# Designing a minibinder against NlpE

The starting design is a helical minibinder of 81 residues, set against the copper resistance protein NlpE from Flavobacteriaceae, possibly just one domain of it.

Target sequence: MKKILVSALLICGFSSCAQELTCADFKTGEFLIPADSLNAQSFKVTRKDGQQIELDEKGDETLVDIKYKDDCNYILTYNENSKNLDELARYINASGGIRVEVLKIEGDTLTYSGVIENDSLRYEMPGKLVKLK

Starting design: QSRKELAKEAISNGKAIVSELEKLDLSDDAKAMAERYKKKLEDVEAAGGDLAEAQKVLKAMIILFGSEYPEMKEIVERVFQ

Predicted structure:
Amino acid sequence: MKKILVSALLICGFSSCAQELTCADFKTGEFLIPADSLNAQSFKVTRKDGQQIELDEKGDETLVDIKYKDDCNYILTYNENSKNLDELARYINASGGIRVEVLKIEGDTLTYSGVIENDSLRYEMPGKLVKLK
Amino acid sequence: QSRKELAKEAISNGKAIVSELEKLDLSDDAKAMAERYKKKLEDVEAAGGDLAEAQKVLKAMIILFGSEYPEMKEIVERVFQ
Repeated sequence: MKKILVSALLICGFSSCAQELTCADFKTGEFLIPADSLNAQSFKVTRKDGQQIELDEKGDETLVDIKYKDDCNYILTYNENSKNLDELARYINASGGIRVEVLKIEGDTLTYSGVIENDSLRYEMPGKLVKLK
Repeated sequence: QSRKELAKEAISNGKAIVSELEKLDLSDDAKAMAERYKKKLEDVEAAGGDLAEAQKVLKAMIILFGSEYPEMKEIVERVFQ
């Protein structure tokens, strides 16, 4: 009985140590925003030093600033030095950016809720961020 | 459904949304915006009808008009039926 309990603890401990990502693990590195039924294109995302560089499938880069409230809650704003900022990006910035809340992390995949909100609009954008090795 | 067919549908739906918006009592700025977004859809179509580009224009239009015109929600529902 004691030998079985020790073996079970080792398996449990090893799995816990090897498997669990947290919000902090998504603050720096390389990630994928996968395509889905509402967005036919994926984005490669690099995060470092409070910035996010988004690369679309055409190779166009968008620079995004990240302001963290904590590891799981942050605000994205489009950086003014980003090329090709469109009318929607300017509207989002004027509204205070995109407020992101991490909802869950399952394996390498973070699920989030993004919200654009001002006095005239509340628009929710769920999404996923997949950590790349 | 192929990506080409989906893109044509997205462009057609976007143009239908513009047509419905033009029936509303739009401000001068909103009229100008509706004309710009109609042209953006035409430009995507002329460039070969890329699905990701069509969806990007459609999303921007829905959000930007929806911020000032609550009728946009019903228009989108009618067009996408």

The binder's helix 3 supplies most of the interface. Its A60, I63, L64 and S67 cover a largely hydrophobic patch around target L88, Y91 and Y123. Its L51 and A52 rest on target loop residues A40 and Q41, and E53 forms a salt bridge with target K58. Q55 and helix 1's R3 hydrogen-bond to the backbone of target A40. From helix 2, R36 makes a salt bridge and Y37 a hydrogen bond with target E87.

Every structure and change in binding here is computed, not measured. Each round alters the template, meaning the best design so far, and is judged against it. Residues belong to the binder unless marked as the target's.

## Round 1

Q: What does E53Y, in helix 3, do?

A: It underperforms in silico. Neutral tyrosine gives up the salt bridge to target K58 and finds no lasting partner. D50 picks up the lysine, apparently without making good the loss.

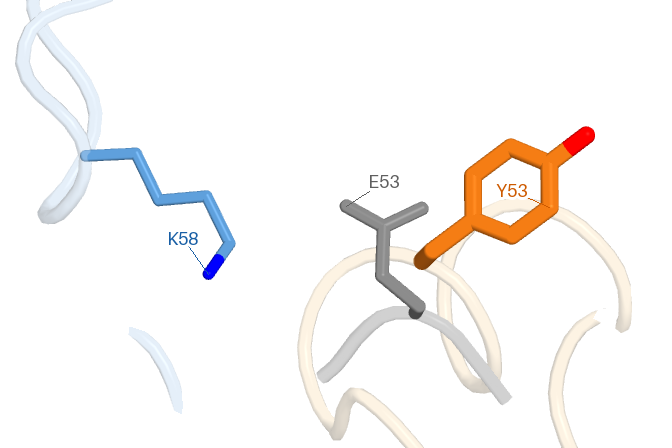
E53Y near target K58, with the old side chain gray, the new one orange and target residues blue. Here and below, any dashes link polar atoms that lie close in one sampled model; some don't hold up in repeat predictions, and the text doesn't count them.

## Round 2

Q: How do A60F, I63M and L64H fare together in helix 3?

A: The variant is predicted to bind far worse, and cannot be placed reliably. All the original residues lay against target L88. A bulky phenylalanine or polar histidine may fit poorly there, but no substitution can be singled out.

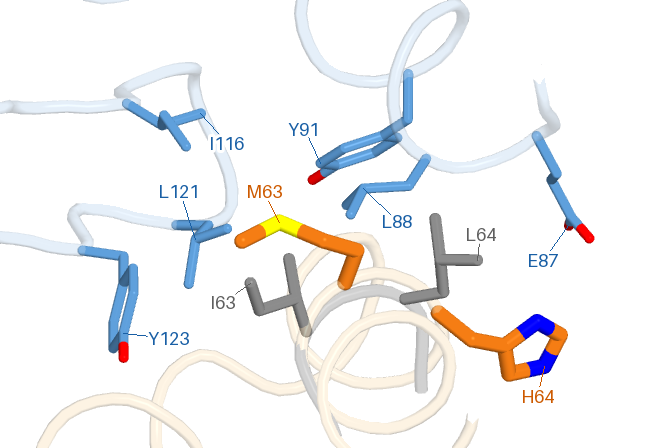
I63M and L64H with target E87, L88, Y91, I116, L121 and Y123.

## Round 3

Q: What follows from R3K in helix 1 with L64A in helix 3?

A: The predicted effect is strongly negative, and the binding mode becomes uncertain. Alanine probably cannot fill leucine's space against target E87, L88 and Y91, while lysine may not reproduce arginine's bond to target A40.

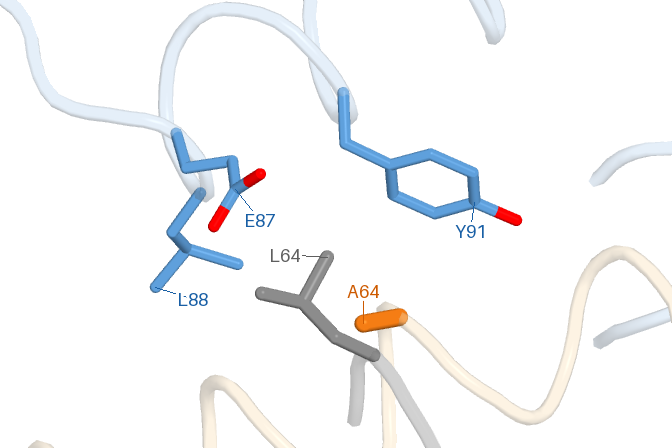
L64A with target E87, L88 and Y91.

## Round 4

Q: How does helix 3 respond to L51A, Q55V and K59A?

A: This is a much poorer predicted binder, with no dependable placement. L51 and Q55 both engaged target A40, while K59 only grazed target N39 and Y123. Shortening them together plausibly loosens the hold on the loop.

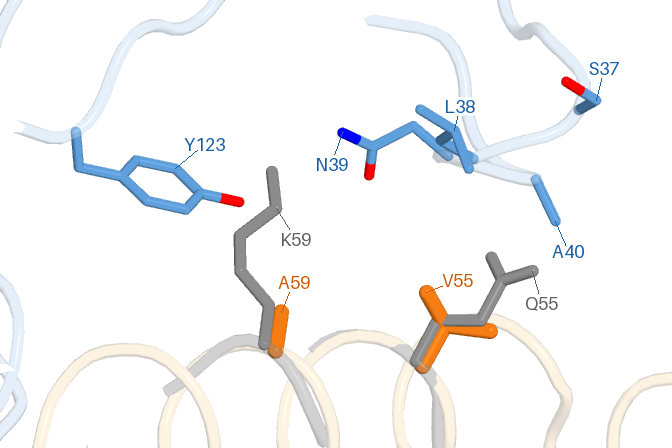
Q55V and K59A, overlaid on the template's pose, with target S37, L38, N39, A40 and Y123.

## Round 5

Q: What happens with E53K and L64R, both in helix 3?

A: The pair underperforms badly in silico, leaving the pose unresolved. Lysine could repel target K58, which glutamate attracted, and arginine brings charge where leucine met target L88 and Y91. Either could be responsible.

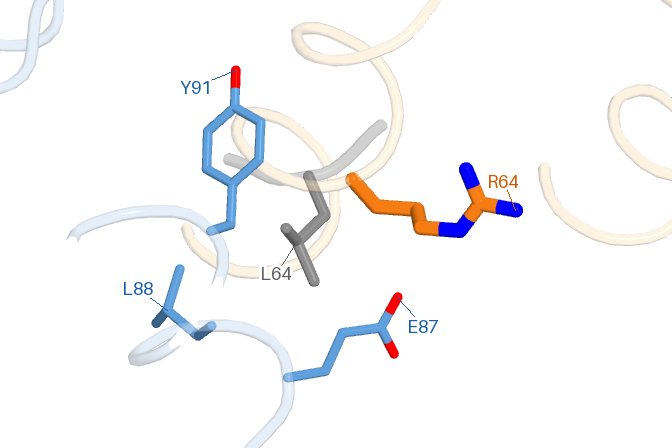
L64R with target E87, L88 and Y91.

## Round 6

Q: How does R3K do alongside L64V?

A: Predicted binding is far worse, and no trustworthy pose emerges. Valine is hydrophobic but shorter than leucine, so it may fall short of the target's patch. R3K again prevents a clean attribution.

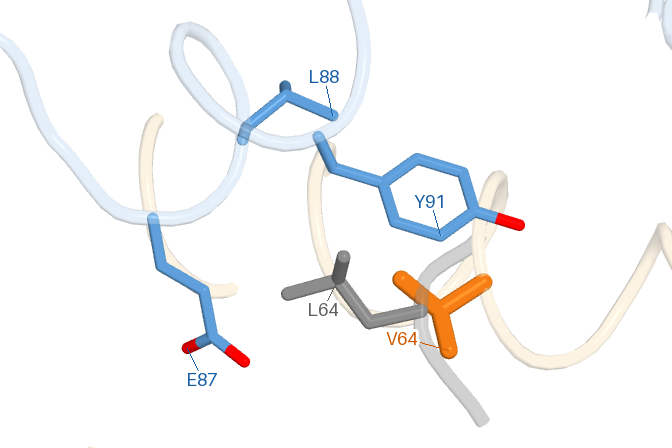
L64V with target E87, L88 and Y91.

## Round 7

Q: What comes of R3L in helix 1 and Y37L in helix 2?

A: The predicted effect is heavily negative, with the binder's position in doubt. Leucine side chains cannot supply the hydrogen bonds that arginine made to target A40 and tyrosine to target E87, a likely explanation.

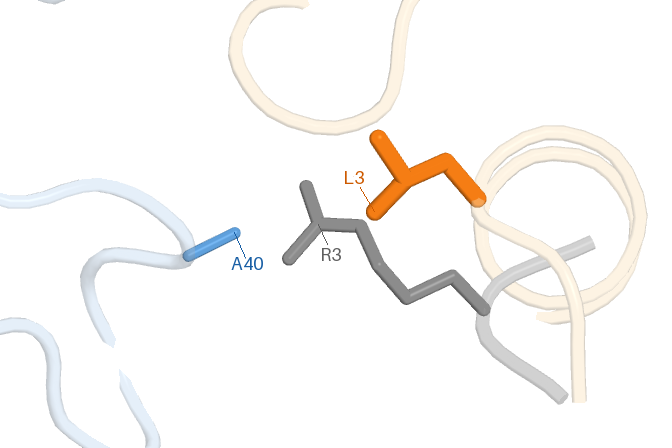
R3L with target A40.

## Round 8

Q: What do E53D and S67A do in helix 3?

A: They outperform the template in silico, and both are carried forward. The shorter aspartate keeps the salt bridge to target K58, alanine still rests on target Y91, and K56 gains a salt bridge to target D86. Alanine favors helices and may suit the aromatic ring better than serine, though neither substitution is tested alone.

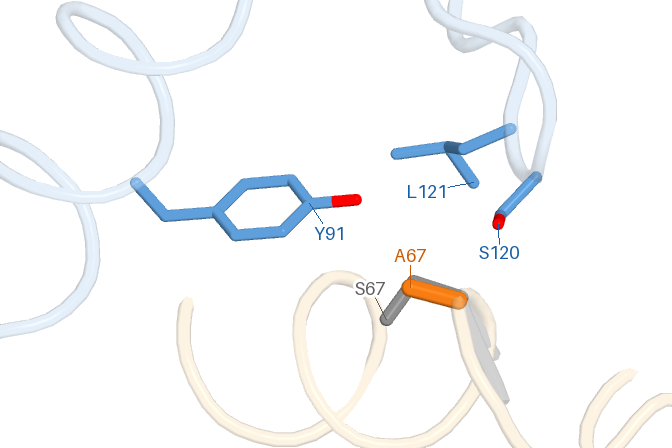
S67A with target Y91, S120 and L121.

## Round 9

Q: How does I63R, in helix 3, fare?

A: It is predicted to bind much worse, without a credible pose. Isoleucine nestled against target L88 and Y123, and burying a charge among those side chains is probably costly.

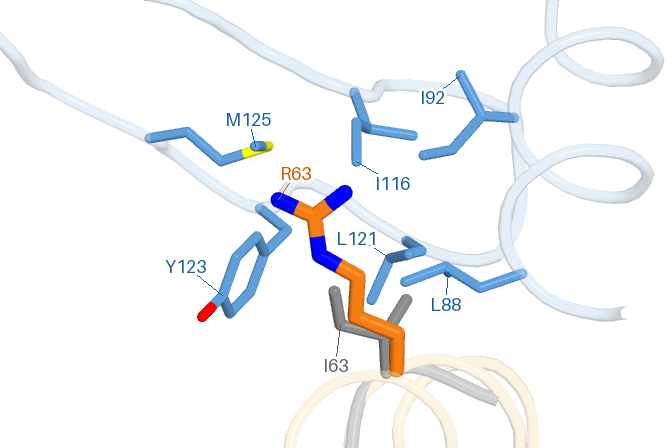
I63R, overlaid on the template's pose, with target L88, I92, I116, L121, Y123 and M125.

## Round 10

Q: What is the effect of R3K with helix 2's R36V?

A: The result is a far poorer predicted binder. K3 only brushes target A40 and E57, losing the backbone bond. Valine cannot keep the salt bridge to target E87, and Y37's bond to that glutamate goes too, suggesting that these polar contacts support each other.

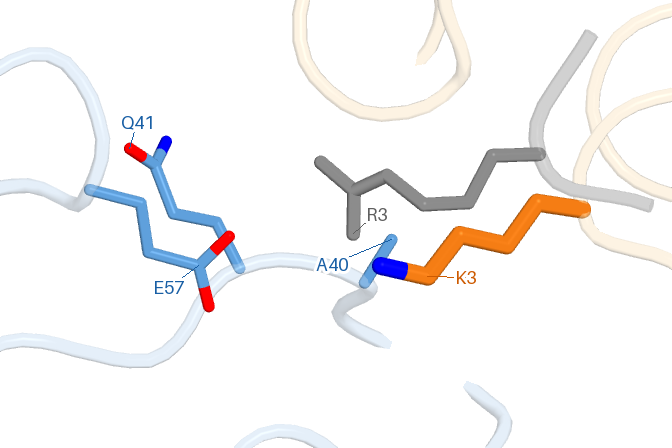
R3K with target A40, Q41 and E57.

## Round 11

Q: What does L64I do in helix 3?

A: The predicted effect is negative. Isoleucine still meets target E87, L88 and Y91, while K40 gains a salt bridge to target E87 and K59 reaches target L88. The contacts do not explain the decline; branching near the backbone may suit this helix less well.

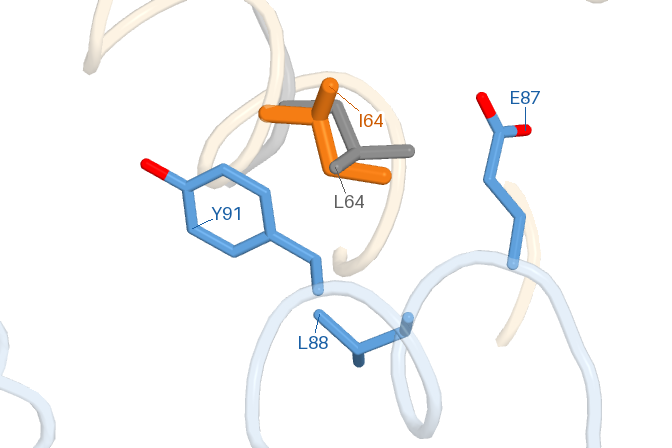
L64I with target E87, L88 and Y91.

## Round 12

Q: How do S12A, D29E and K59R, in helices 1, 2 and 3 respectively, fare?

A: The variant is predicted to bind better and becomes the template. Positions 12 and 29 have no lasting target contact before or after. K59 merely skimmed target M125, whereas arginine hydrogen-bonds to the backbone of target L38. Q55 adds a bond to the backbone of target S37, though K56 loses target D86. A firmer hold on the loop is a plausible cause, but K59R is not isolated.

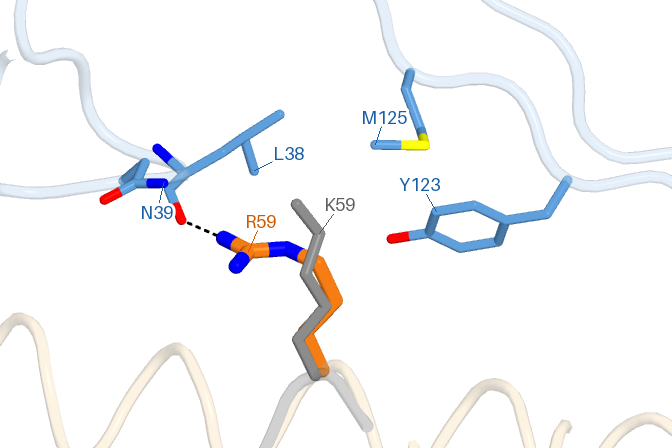
K59R with target L38, N39, Y123 and M125.

## Round 13

Q: What follows from D53E and R59P in helix 3?

A: They underperform by a wide margin in silico. Glutamate retains target K58 but sits near the similarly charged target D60. Proline loses the bond to target L38 and may distort the helix. R3 trades target A40 for E57, A52 leaves target Q41, and Q55 loses target S37, despite new packing by Q55 and I63.

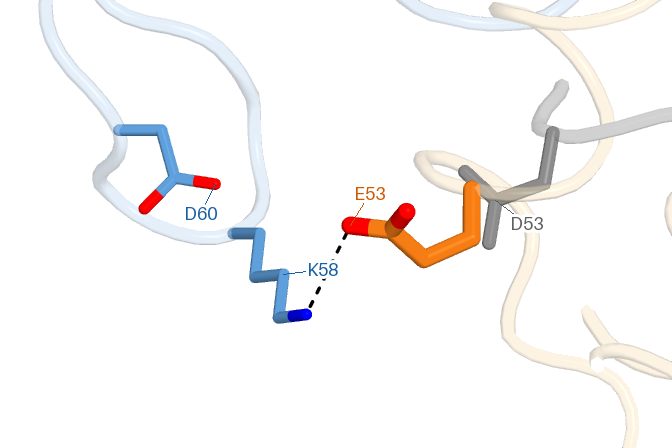
D53E with target K58 and D60.

## Round 14

Q: What happens with R3S, M33E and L51V, one each in helices 1, 2 and 3?

A: The predicted effect is sharply negative. V51 still touches target A40, but serine loses R3's bond to it. M33 lightly touched target E87, whereas glutamate stays clear, perhaps repelled. The bonds from Y37 to target E87 and Q55 to target S37 also vanish.

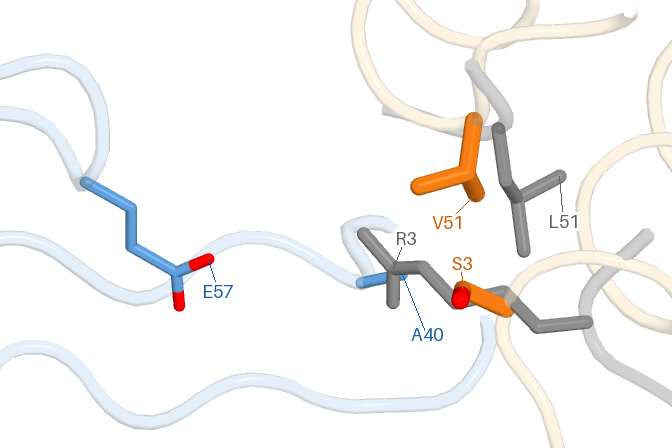
L51V and R3S with target A40 and E57.

## Round 15

Q: How does Q55T, in helix 3, fare?

A: It is a much poorer predicted binder. Threonine leans on target A40 but seems too short for glutamine's bonds to the backbone of target S37 and A40. R59 also loses target L38, and a new contact between A67 and target L121 does not compensate.

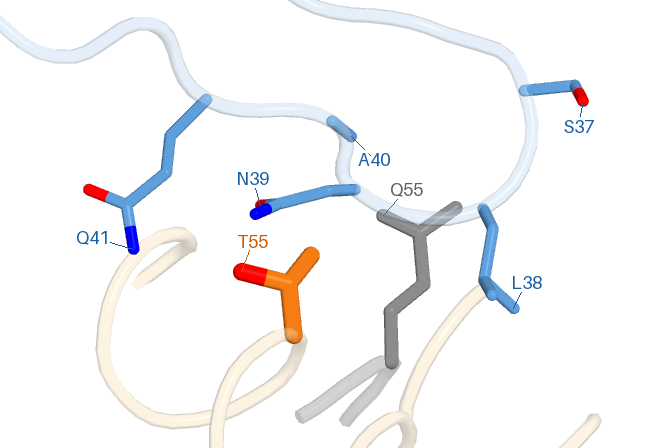
Q55T with target S37, L38, N39, A40 and Q41.

## Round 16

Q: What do S19E, Y37W and A67S, in helices 1, 2 and 3 respectively, do?

A: The combination is predicted to bind worse. Position 19 stays off the interface, S67 still meets target Y91, and R59 and I63 add packing. Tryptophan lacks tyrosine's hydroxyl and only grazes target E87. That lost hydrogen bond may matter, as may the return to serine.

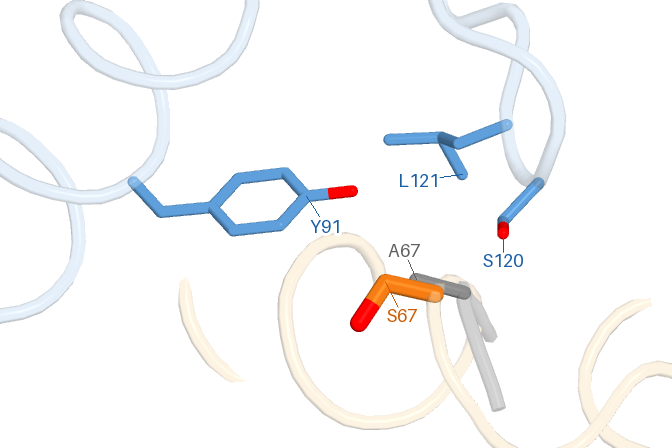
A67S with target Y91, S120 and L121.

## Round 17

Q: What is the effect of M33R in helix 2?

A: It outperforms the template in silico and is kept. Methionine hardly reached target E87, but arginine lies along it and forms a salt bridge. Its length and positive charge probably both help.

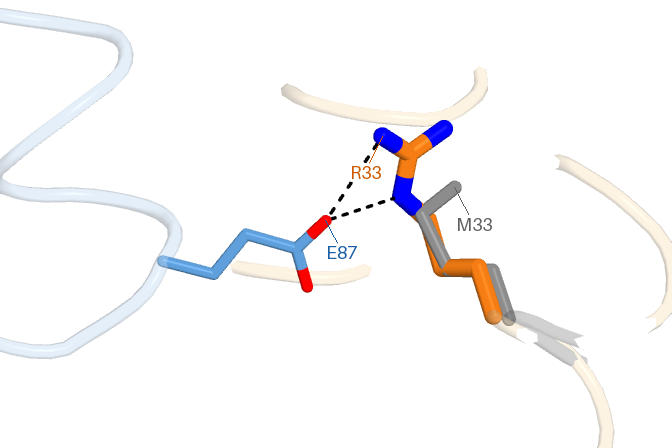
M33R with target E87.

## Round 18

Q: How do N13Q, V44I and K73F, in helices 1, 2 and 4 respectively, fare?

A: Predicted binding is about the same, so the template stays. None of these positions held the target before, and now only F73 brushes target L121. K56 regains target D86 without evident benefit.

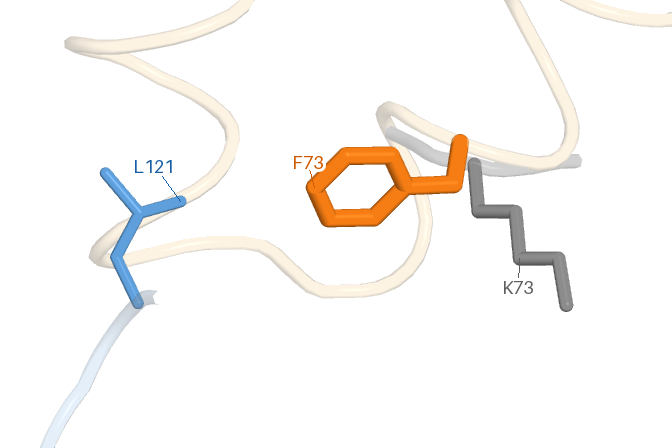
K73F with target L121.

## Round 19

Q: What does N13Q, in helix 1, do alone?

A: The predicted effect is essentially neutral, and it is not adopted. Neither amide side chain makes lasting contact with the target.

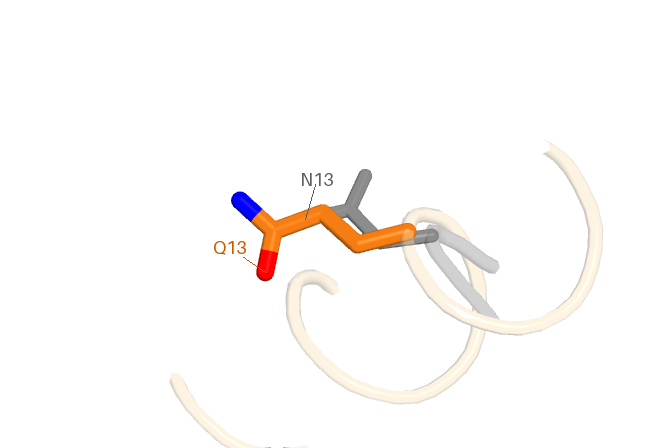
N13Q, with no target residue near enough to draw.

## What NlpE wants from a binder

The best design comes from round 17 and carries S12A, D29E, M33R, E53D, K59R and S67A. It is predicted to bind far better than the start, with a confidently modelled interface.

Final design: QSRKELAKEAIANGKAIVSELEKLDLSDEAKARAERYKKKLEDVEAAGGDLADAQKVLRAMIILFGAEYPEMKEIVERVFQ

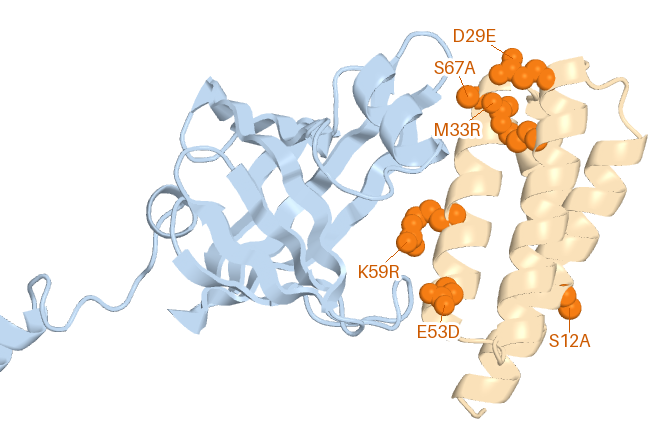
The final complex, with the target pale blue, the binder pale orange and side chains that differ from the start as orange spheres.

The predictions favor nonpolar A60, I63, L64 and A67 over the patch around target L88, Y91 and Y123. Avoid charge at 63, and keep leucine at 64, where even isoleucine underperforms.

Along the target's S37 to Q41 loop, they favor long hydrogen-bonding side chains that reach the backbone, namely R3, Q55 and R59, with L51 and A52 packed alongside. The evidence is clearest for Q55, since the other changes here came in combinations. Avoid shortening these residues or putting proline in helix 3.

At the charged sites, they favor R33, R36 and the hydroxyl of Y37 around target E87, and an acidic residue at 53, aspartate in the best design, facing target K58. Avoid removing these partners or reversing their charges.